# Substitutions in a minibinder directed at a YecA family protein

The target is a YecA family protein from Pseudomonadota, or possibly one domain of it.

Target sequence: MTYRSVEAILEQQDADLGAAEAHGIATGMLCVEIRADAENWLRELIDDEQQLIDEDKALLHGVFEKTRVLLENQNEDFAFDLLMPEDDDPLDEQVEALRCWCQGFLFGVGYAQTGSDWPGDTAEVMRDMIELTKIDTDVGDEDDENALVELREYVRAAVFTVRDQFAELGQSQPH

Starting minibinder: RRRSSERAARYIRADGKIRIKDAAILMRENAIEDGTLSLKALRFYMVSTVPALLERGKITEEEAIELLEEKAKIYEALQ

Structure prediction before any mutation:
Amino acid sequence: MTYRSVEAILEQQDADLGAAEAHGIATGMLCVEIRADAENWLRELIDDEQQLIDEDKALLHGVFEKTRVLLENQNEDFAFDLLMPEDDDPLDEQVEALRCWCQGFLFGVGYAQTGSDWPGDTAEVMRDMIELTKIDTDVGDEDDENALVELREYVRAAVFTVRDQFAELGQSQPH
Amino acid sequence: RRRSSERAARYIRADGKIRIKDAAILMRENAIEDGTLSLKALRFYMVSTVPALLERGKITEEEAIELLEEKAKIYEALQ
């Protein structure tokens, strides 16, 4: 439901990206800076956000804020998931969405980070994300379905890794 | 990391793409061999895949138990 609603808004606005990539960007921004501003995210999705009707803008803001809530508290990790097509949607559509989600995550992590040095194992996670963007969408068998399930769980774990590493970096801030 | 790049080269085809099955193997190998995930996140990843497959009807309960036993051995080796 949410996936299709975001896709429809982005398509109506002639955006260059879909819902999965948009959520990947949001997740990456929030992993680096939990206080990231949803307006910066909206500006990356839609060139003229003034064209958004209030309902659509509220829906997009809701996606970003829900993602923030789920990433703020490690007790919510089981509830965090990628914004993806449904399990009964075509497998090639799901795999393409995963590729796009990973592209968005790469962009989102890089958005607010000005240095070339990422904390801890973040650089290795980002290299993994780059590899995931190379997945061939010519898929169809049960082993491909199982691989997708495993990769989605890997990506969730990668998100938690990156979030925690940047959170540790931020804890050195003075009051 | 140089080590991660060498492993990826085993799976990336001449057209620059990777089969999804090989991507899953690569990510598992990177996580276990190179420690790309935090230990907490690795434990989550290793555990969460099996119930996700079972819930989606992709494996039987017997298959889930076997997979959990295999992952438990890997998990113990990482302690």

All structures and binding outcomes described here come from computation, not from measurement.

## Lysine at position 28

The first variant has lysine in place of the binder's Arg28, and predicted affinity is essentially unchanged. Arg28, in helix 2, forms a salt bridge with target Glu150, whereas the shorter lysine finds no lasting partner, so the bridge appears dispensable. The starting design remains the reference, the best design so far and the basis of the next variant.

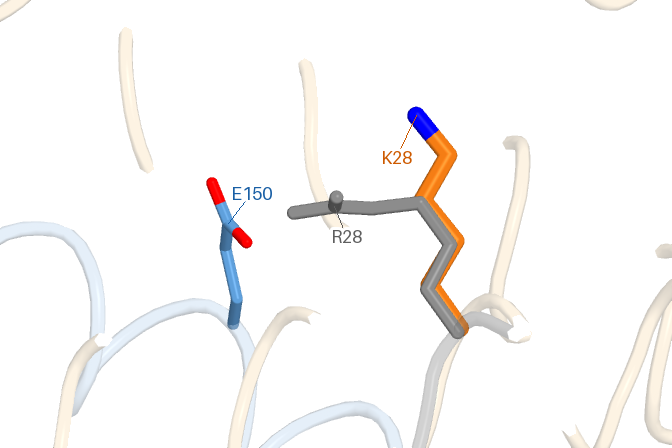
Lysine in place of Arg28 near target Glu150, with the old side chain gray, the new one orange and target residues blue. These views use one predicted model apiece and draw its polar contacts as dashes; a bond that most other predictions lack is treated as absent in the text.

## Asn1, Asp5, Arg21 and Gln48

Asparagine in place of Arg1, aspartate in place of Ser5, arginine in place of Lys21 and glutamine in place of Ser48 are together predicted to be tolerated, without displacing the reference. Asp5 gains a salt bridge to target Arg127, and Arg21 extends the lysine's pairing with target Asp141 and Asp144 to Asp143. Gln48, however, loses the serine's hydrogen bond to target Glu153. These gains and losses may cancel.

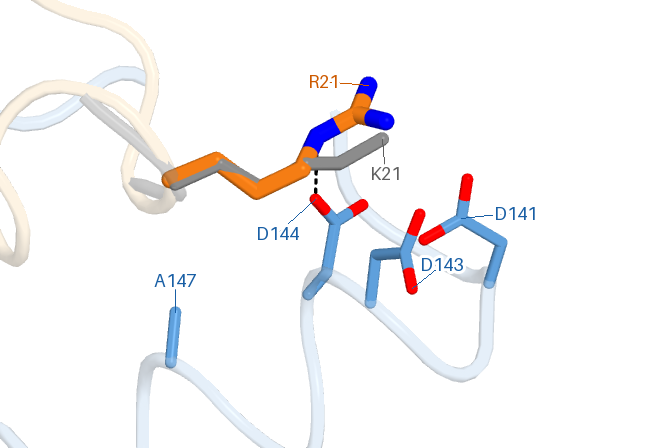
Arginine in place of Lys21, with target Asp141, Asp143, Asp144 and Ala147.

## Ala35 and Leu38

With alanine in place of Gly35 and leucine in place of Ser38, computed binding goes down, and neither is kept. Both lie in the loop before helix 3. The backbone hydrogen bond from position 38 to target Thr161 disappears, and binder Asp34 approaches the similarly charged target Asp121. Removing a flexible glycine and enlarging the serine may distort the loop.

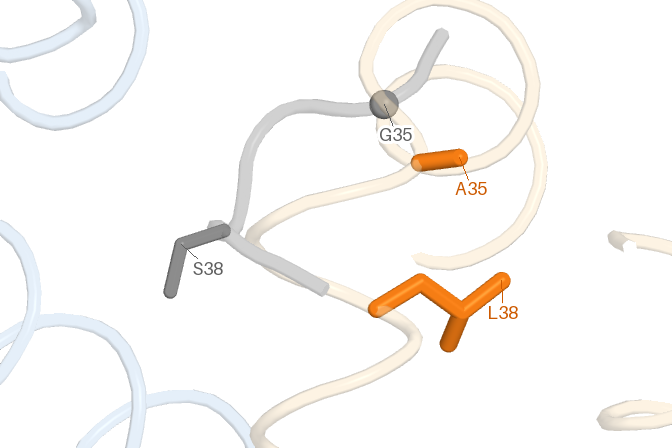
Alanine in place of Gly35 and leucine in place of Ser38, with the old binder laid onto the new pose and no target residue near enough to draw.

## Lys1, Arg21, Thr30 and Tyr44

A variant with lysine in place of Arg1, arginine in place of Lys21, threonine in place of Asn30 and tyrosine in place of Phe44 is less likely to bind, by the model, and is set aside. Thr30 lacks the asparagine's hydrogen bond to target Asp128. Phe44, in helix 3, rests against target Phe78, Arg156, Ala157 and Phe160; tyrosine adds a hydrogen bond to Arg156 but leaves Ala157. Either loss could outweigh the added salt bridge from Arg21.

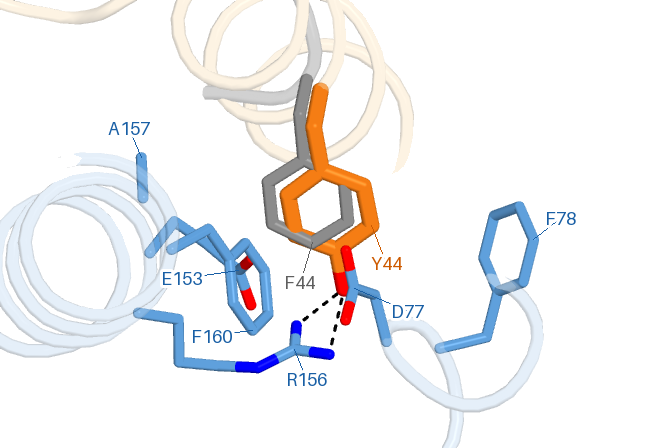
Tyrosine in place of Phe44, with target Phe78, Arg156, Ala157 and Phe160 among the residues drawn.

## Asn21, Tyr36, Tyr38 and Tyr48

Predicted affinity falls with asparagine in place of Lys21 and tyrosine in place of each of Thr36, Ser38 and Ser48, so the reference stands. Neutral Asn21 offers target Asp144 only a hydrogen bond where lysine made salt bridges. Tyr36 and Tyr48 lose steady contact with the target, and Tyr38 trades the bond to target Thr161 for packing against target Tyr154. The lost charge and the added bulk are both plausible causes.

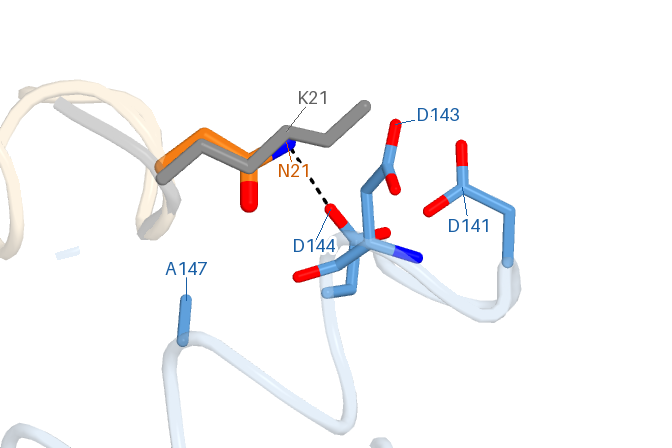
Asparagine in place of Lys21, beside target Asp141, Asp143 and Asp144.

## Asp4 and Gln18

Aspartate in place of Ser4 with glutamine in place of Ile18 is predicted to be severely damaging, and the pair is discarded. The variant cannot be placed reliably on the target. In the reference, Ser4 only grazes the surface, while Ile18 lies against target Lys134 and Ile135 and pairs its backbone with target Lys134 and Asp136. Loss of this hydrophobic loop anchor is the likelier explanation, though it is not isolated.

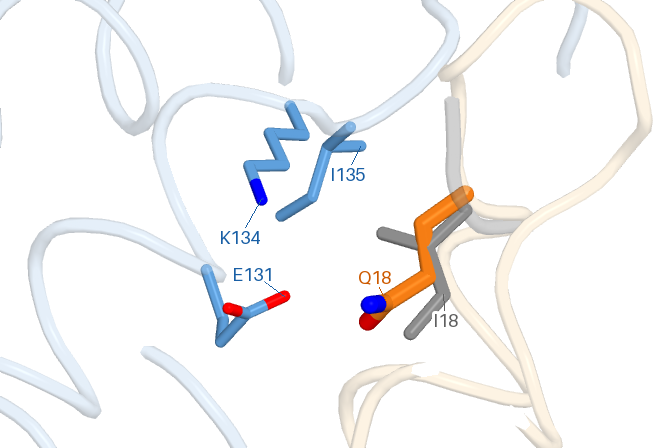
Glutamine in place of Ile18, with target Glu131, Lys134 and Ile135.

## Lys13 and His58

Computed binding holds steady with lysine in place of Arg13 and histidine in place of Lys58, and the reference is retained. Lys13 preserves the salt bridge to target Asp136. His58 exchanges a salt bridge with target Glu145 for a backbone hydrogen bond to target Asn146, suggesting some latitude in this loop.

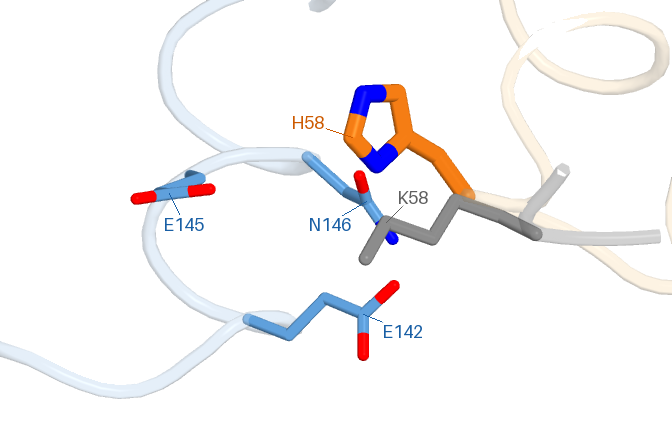
Histidine in place of Lys58 near target Glu142, Glu145 and Asn146, with the old binder laid onto the new pose.

## Tyr30 and Arg45

Tyrosine in place of Asn30 and arginine in place of Tyr45 lower predicted affinity and are not adopted. Tyr30 touches target Asp128 without the former hydrogen bond. Tyr45 lies across target Glu150, Glu153 and Tyr154, but arginine reaches instead to target Asp77 and Asp164. The binder shifts, and its Leu37 leaves target Tyr154 and Ala157. The new salt bridges apparently fail to repay the lost packing.

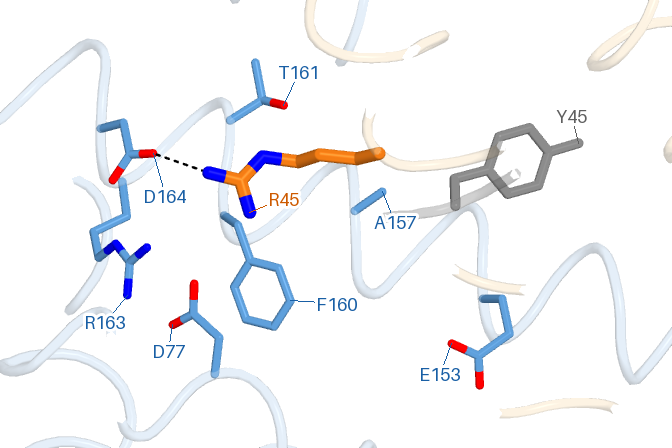
Arginine in place of Tyr45, with target Asp77, Glu153, Phe160, Arg163 and Asp164 among the residues drawn.

## Ile8 and Arg40

Isoleucine in place of Ala8 and arginine in place of Lys40 leave the binder about as likely to bind, by the model, and the reference is unchanged. Ile8 meets target Glu131 as alanine does. Arg40 still hydrogen-bonds to target Gln74 and gains a salt bridge to target Asp77, perhaps offset by repulsion from target Arg163.

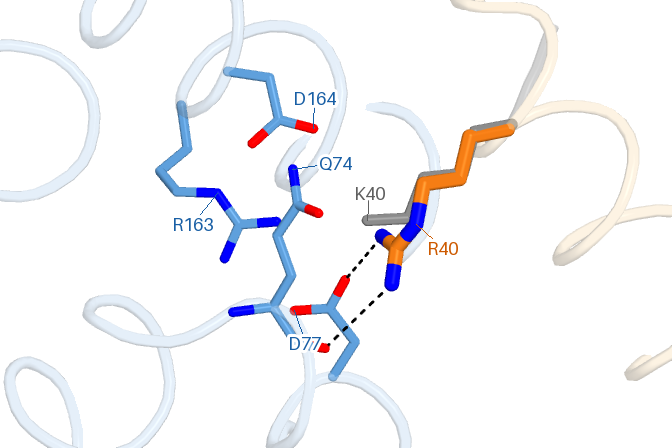
Arginine in place of Lys40, among target Gln74, Asp77, Arg163 and Asp164.

## Pro14, Arg21, Phe46 and Ile47

With proline in place of Ala14, arginine in place of Lys21, phenylalanine in place of Met46 and isoleucine in place of Val47, predicted affinity rises. This variant becomes the reference. Only Arg21 engages the target steadily, its broad guanidinium group again spanning the cluster of aspartates. Because it also occurs in earlier variants that bring no gain, it cannot simply be credited; the other substitutions may stiffen a loop or improve the binder's internal packing.

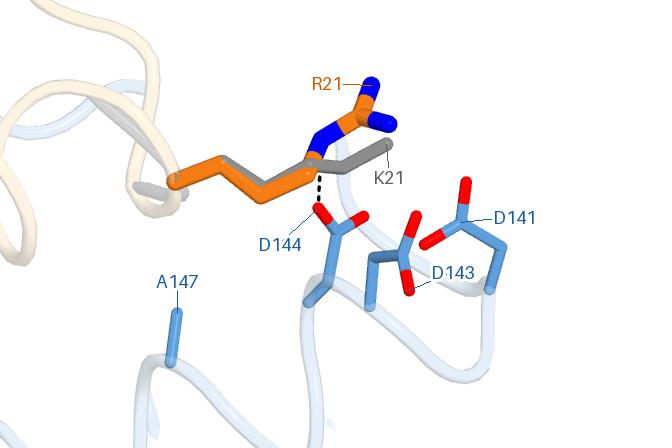
Arginine in place of Lys21, facing target Asp141, Asp143 and Asp144.

## Met13, Glu20, Lys21 and Tyr44

Methionine in place of Arg13, glutamate in place of Ile20, lysine in place of Arg21 and tyrosine in place of Phe44 send computed binding sharply down, and all are dropped. Ile20, in helix 2, occupies a hydrophobic pocket lined by target Val95, Ile135, Ala147, Leu148 and Leu151. Glutamate puts a charge there, close to target Asp144, which is probably costly. However, Met13 and Lys21 also give up salt bridges, to target Asp136 and Asp143 respectively, and Tyr44 leaves target Phe78 and Ala157.

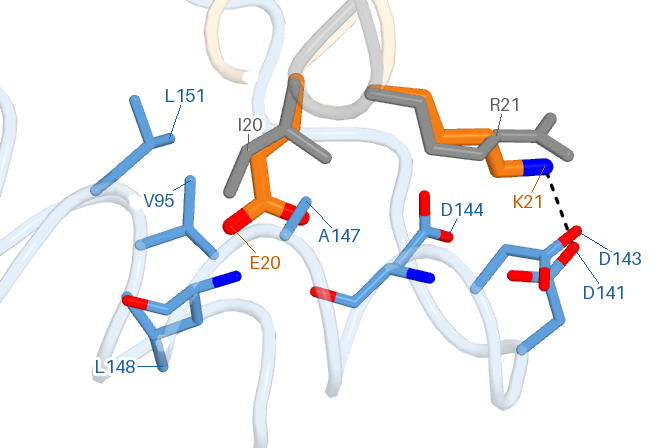
Glutamate in place of Ile20 and lysine in place of Arg21, with target residues including Val95, Asp143, Asp144, Leu148 and Leu151.

## Glu23, Lys30, Glu44 and Asp48

The binder is far less likely to bind, by the model, with glutamate in place of both Ala23 and Phe44, lysine in place of Asn30 and aspartate in place of Ser48. No dependable complex emerges, and the reference stays. Its contacts suggest why: Ala23 and Phe44 meet hydrophobic target residues, including Ile135 and Phe160, which would poorly accommodate carboxylates, and Asp48 would face target Glu153.

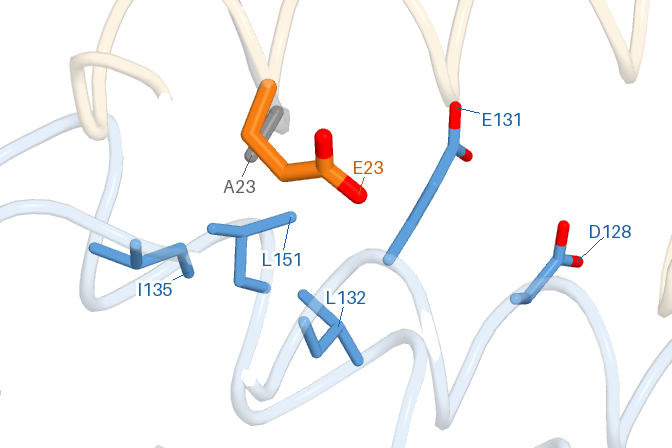
Glutamate in place of Ala23, with target Asp128, Glu131, Leu132, Ile135 and Leu151.

## Ala6 and Val36

Alanine in place of Glu6 with valine in place of Thr36 is predicted to be advantageous, and both are carried forward. Valine, similar in shape to threonine but nonpolar, forgoes a hydrogen bond to target Tyr154 while extending the packing from target Glu124 to Val125. Position 6, in helix 1, makes no stable contact, but removing its negative charge may also help against this acidic target.

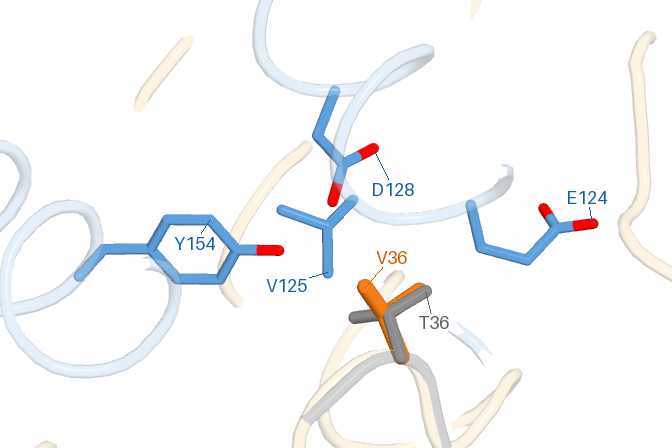
Valine in place of Thr36, with target Glu124, Val125, Asp128 and Tyr154.

## Arginine at position 51

Computed binding goes up with arginine in place of Pro51, giving a new reference. The contacts do not explain this: neither residue touches the target consistently, and binder Lys58 even loses its packing against target Glu145. Removing a proline may regularize helix 3, and the positive charge may attract the target from a distance.

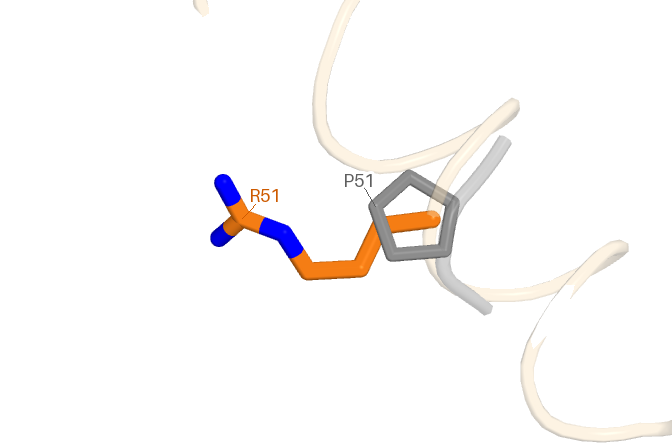
Arginine in place of Pro51, with no target residue close enough to draw.

## His26, Ile36, Met44 and Arg58

Histidine in place of Leu26, isoleucine in place of Val36, methionine in place of Phe44 and arginine in place of Lys58 are collectively predicted to be damaging, and none is retained. His26 gains a hydrogen bond to target Glu131, and Arg58 a salt bridge to target Glu142. Yet Ile36 trades target Val125 for Asp121, and Met44 leaves target Arg156 and Ala157. Close packing may matter more here than extra polar bonds.

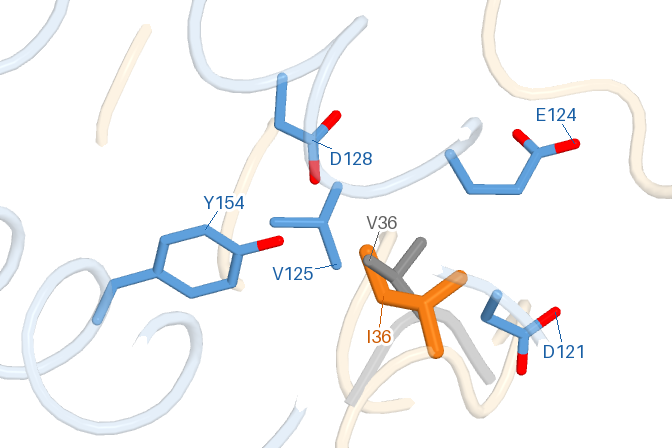
Isoleucine in place of Val36, with target Asp121, Glu124, Val125, Asp128 and Tyr154.

## Alanine at position 49

Alanine in place of Thr49 makes no appreciable difference to predicted affinity and is not carried forward. The smaller helix 3 side chain keeps contact with target Glu153 but loses Glu150, as does binder Tyr45. As with Arg28, contact with target Glu150 seems to contribute little.

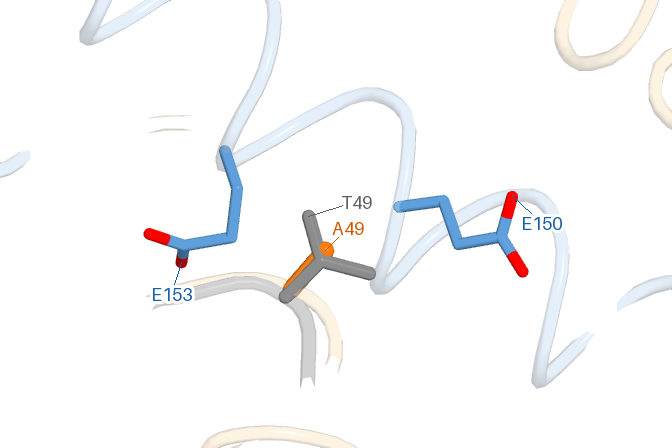
Alanine in place of Thr49, beside target Glu150 and Glu153.

## The final design

The best design overall is the Arg51 variant, which also carries Ala6, Pro14, Arg21, Val36, Phe46 and Ile47. Its interface is modelled with confidence, and its predicted binding is far better than that of the starting design.

Final sequence: RRRSSARAARYIRPDGKIRIRDAAILMRENAIEDGVLSLKALRFYFISTVRALLERGKITEEEAIELLEEKAKIYEALQ

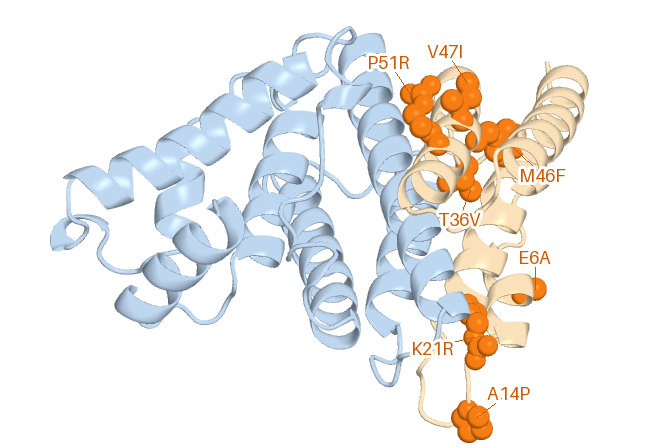
The final complex, with the target pale blue, the binder pale orange and side chains that differ from the start as orange spheres.

## What the target asks of a binder

The predictions favor hydrophobic anchors bordered by positive charge, although most evidence comes from combined substitutions. Binder Ile18, Ile20, Ala23, Ala24 and Met27 cover the nonpolar surface around target Ile135 and Leu151. Leu37, Phe44 and Tyr45 cover the region of target Phe78, Tyr154, Ala157 and Phe160, and every variant replacing either aromatic residue is predicted to bind less well.

Around these anchors, the model favors a basic residue at binder position 13 for target Asp136, and another at 21 for target Asp141, Asp143 and Asp144. It also favors keeping Asn30, Gly35 and Ser38, with compact valine at 36 and arginine rather than proline at 51. Positions 8, 28, 40, 49 and 58 appear more permissive. The predictions argue against polar or acidic replacements of the anchors, bulky residues in the loop before helix 3, and salt bridges gained at the expense of hydrophobic packing.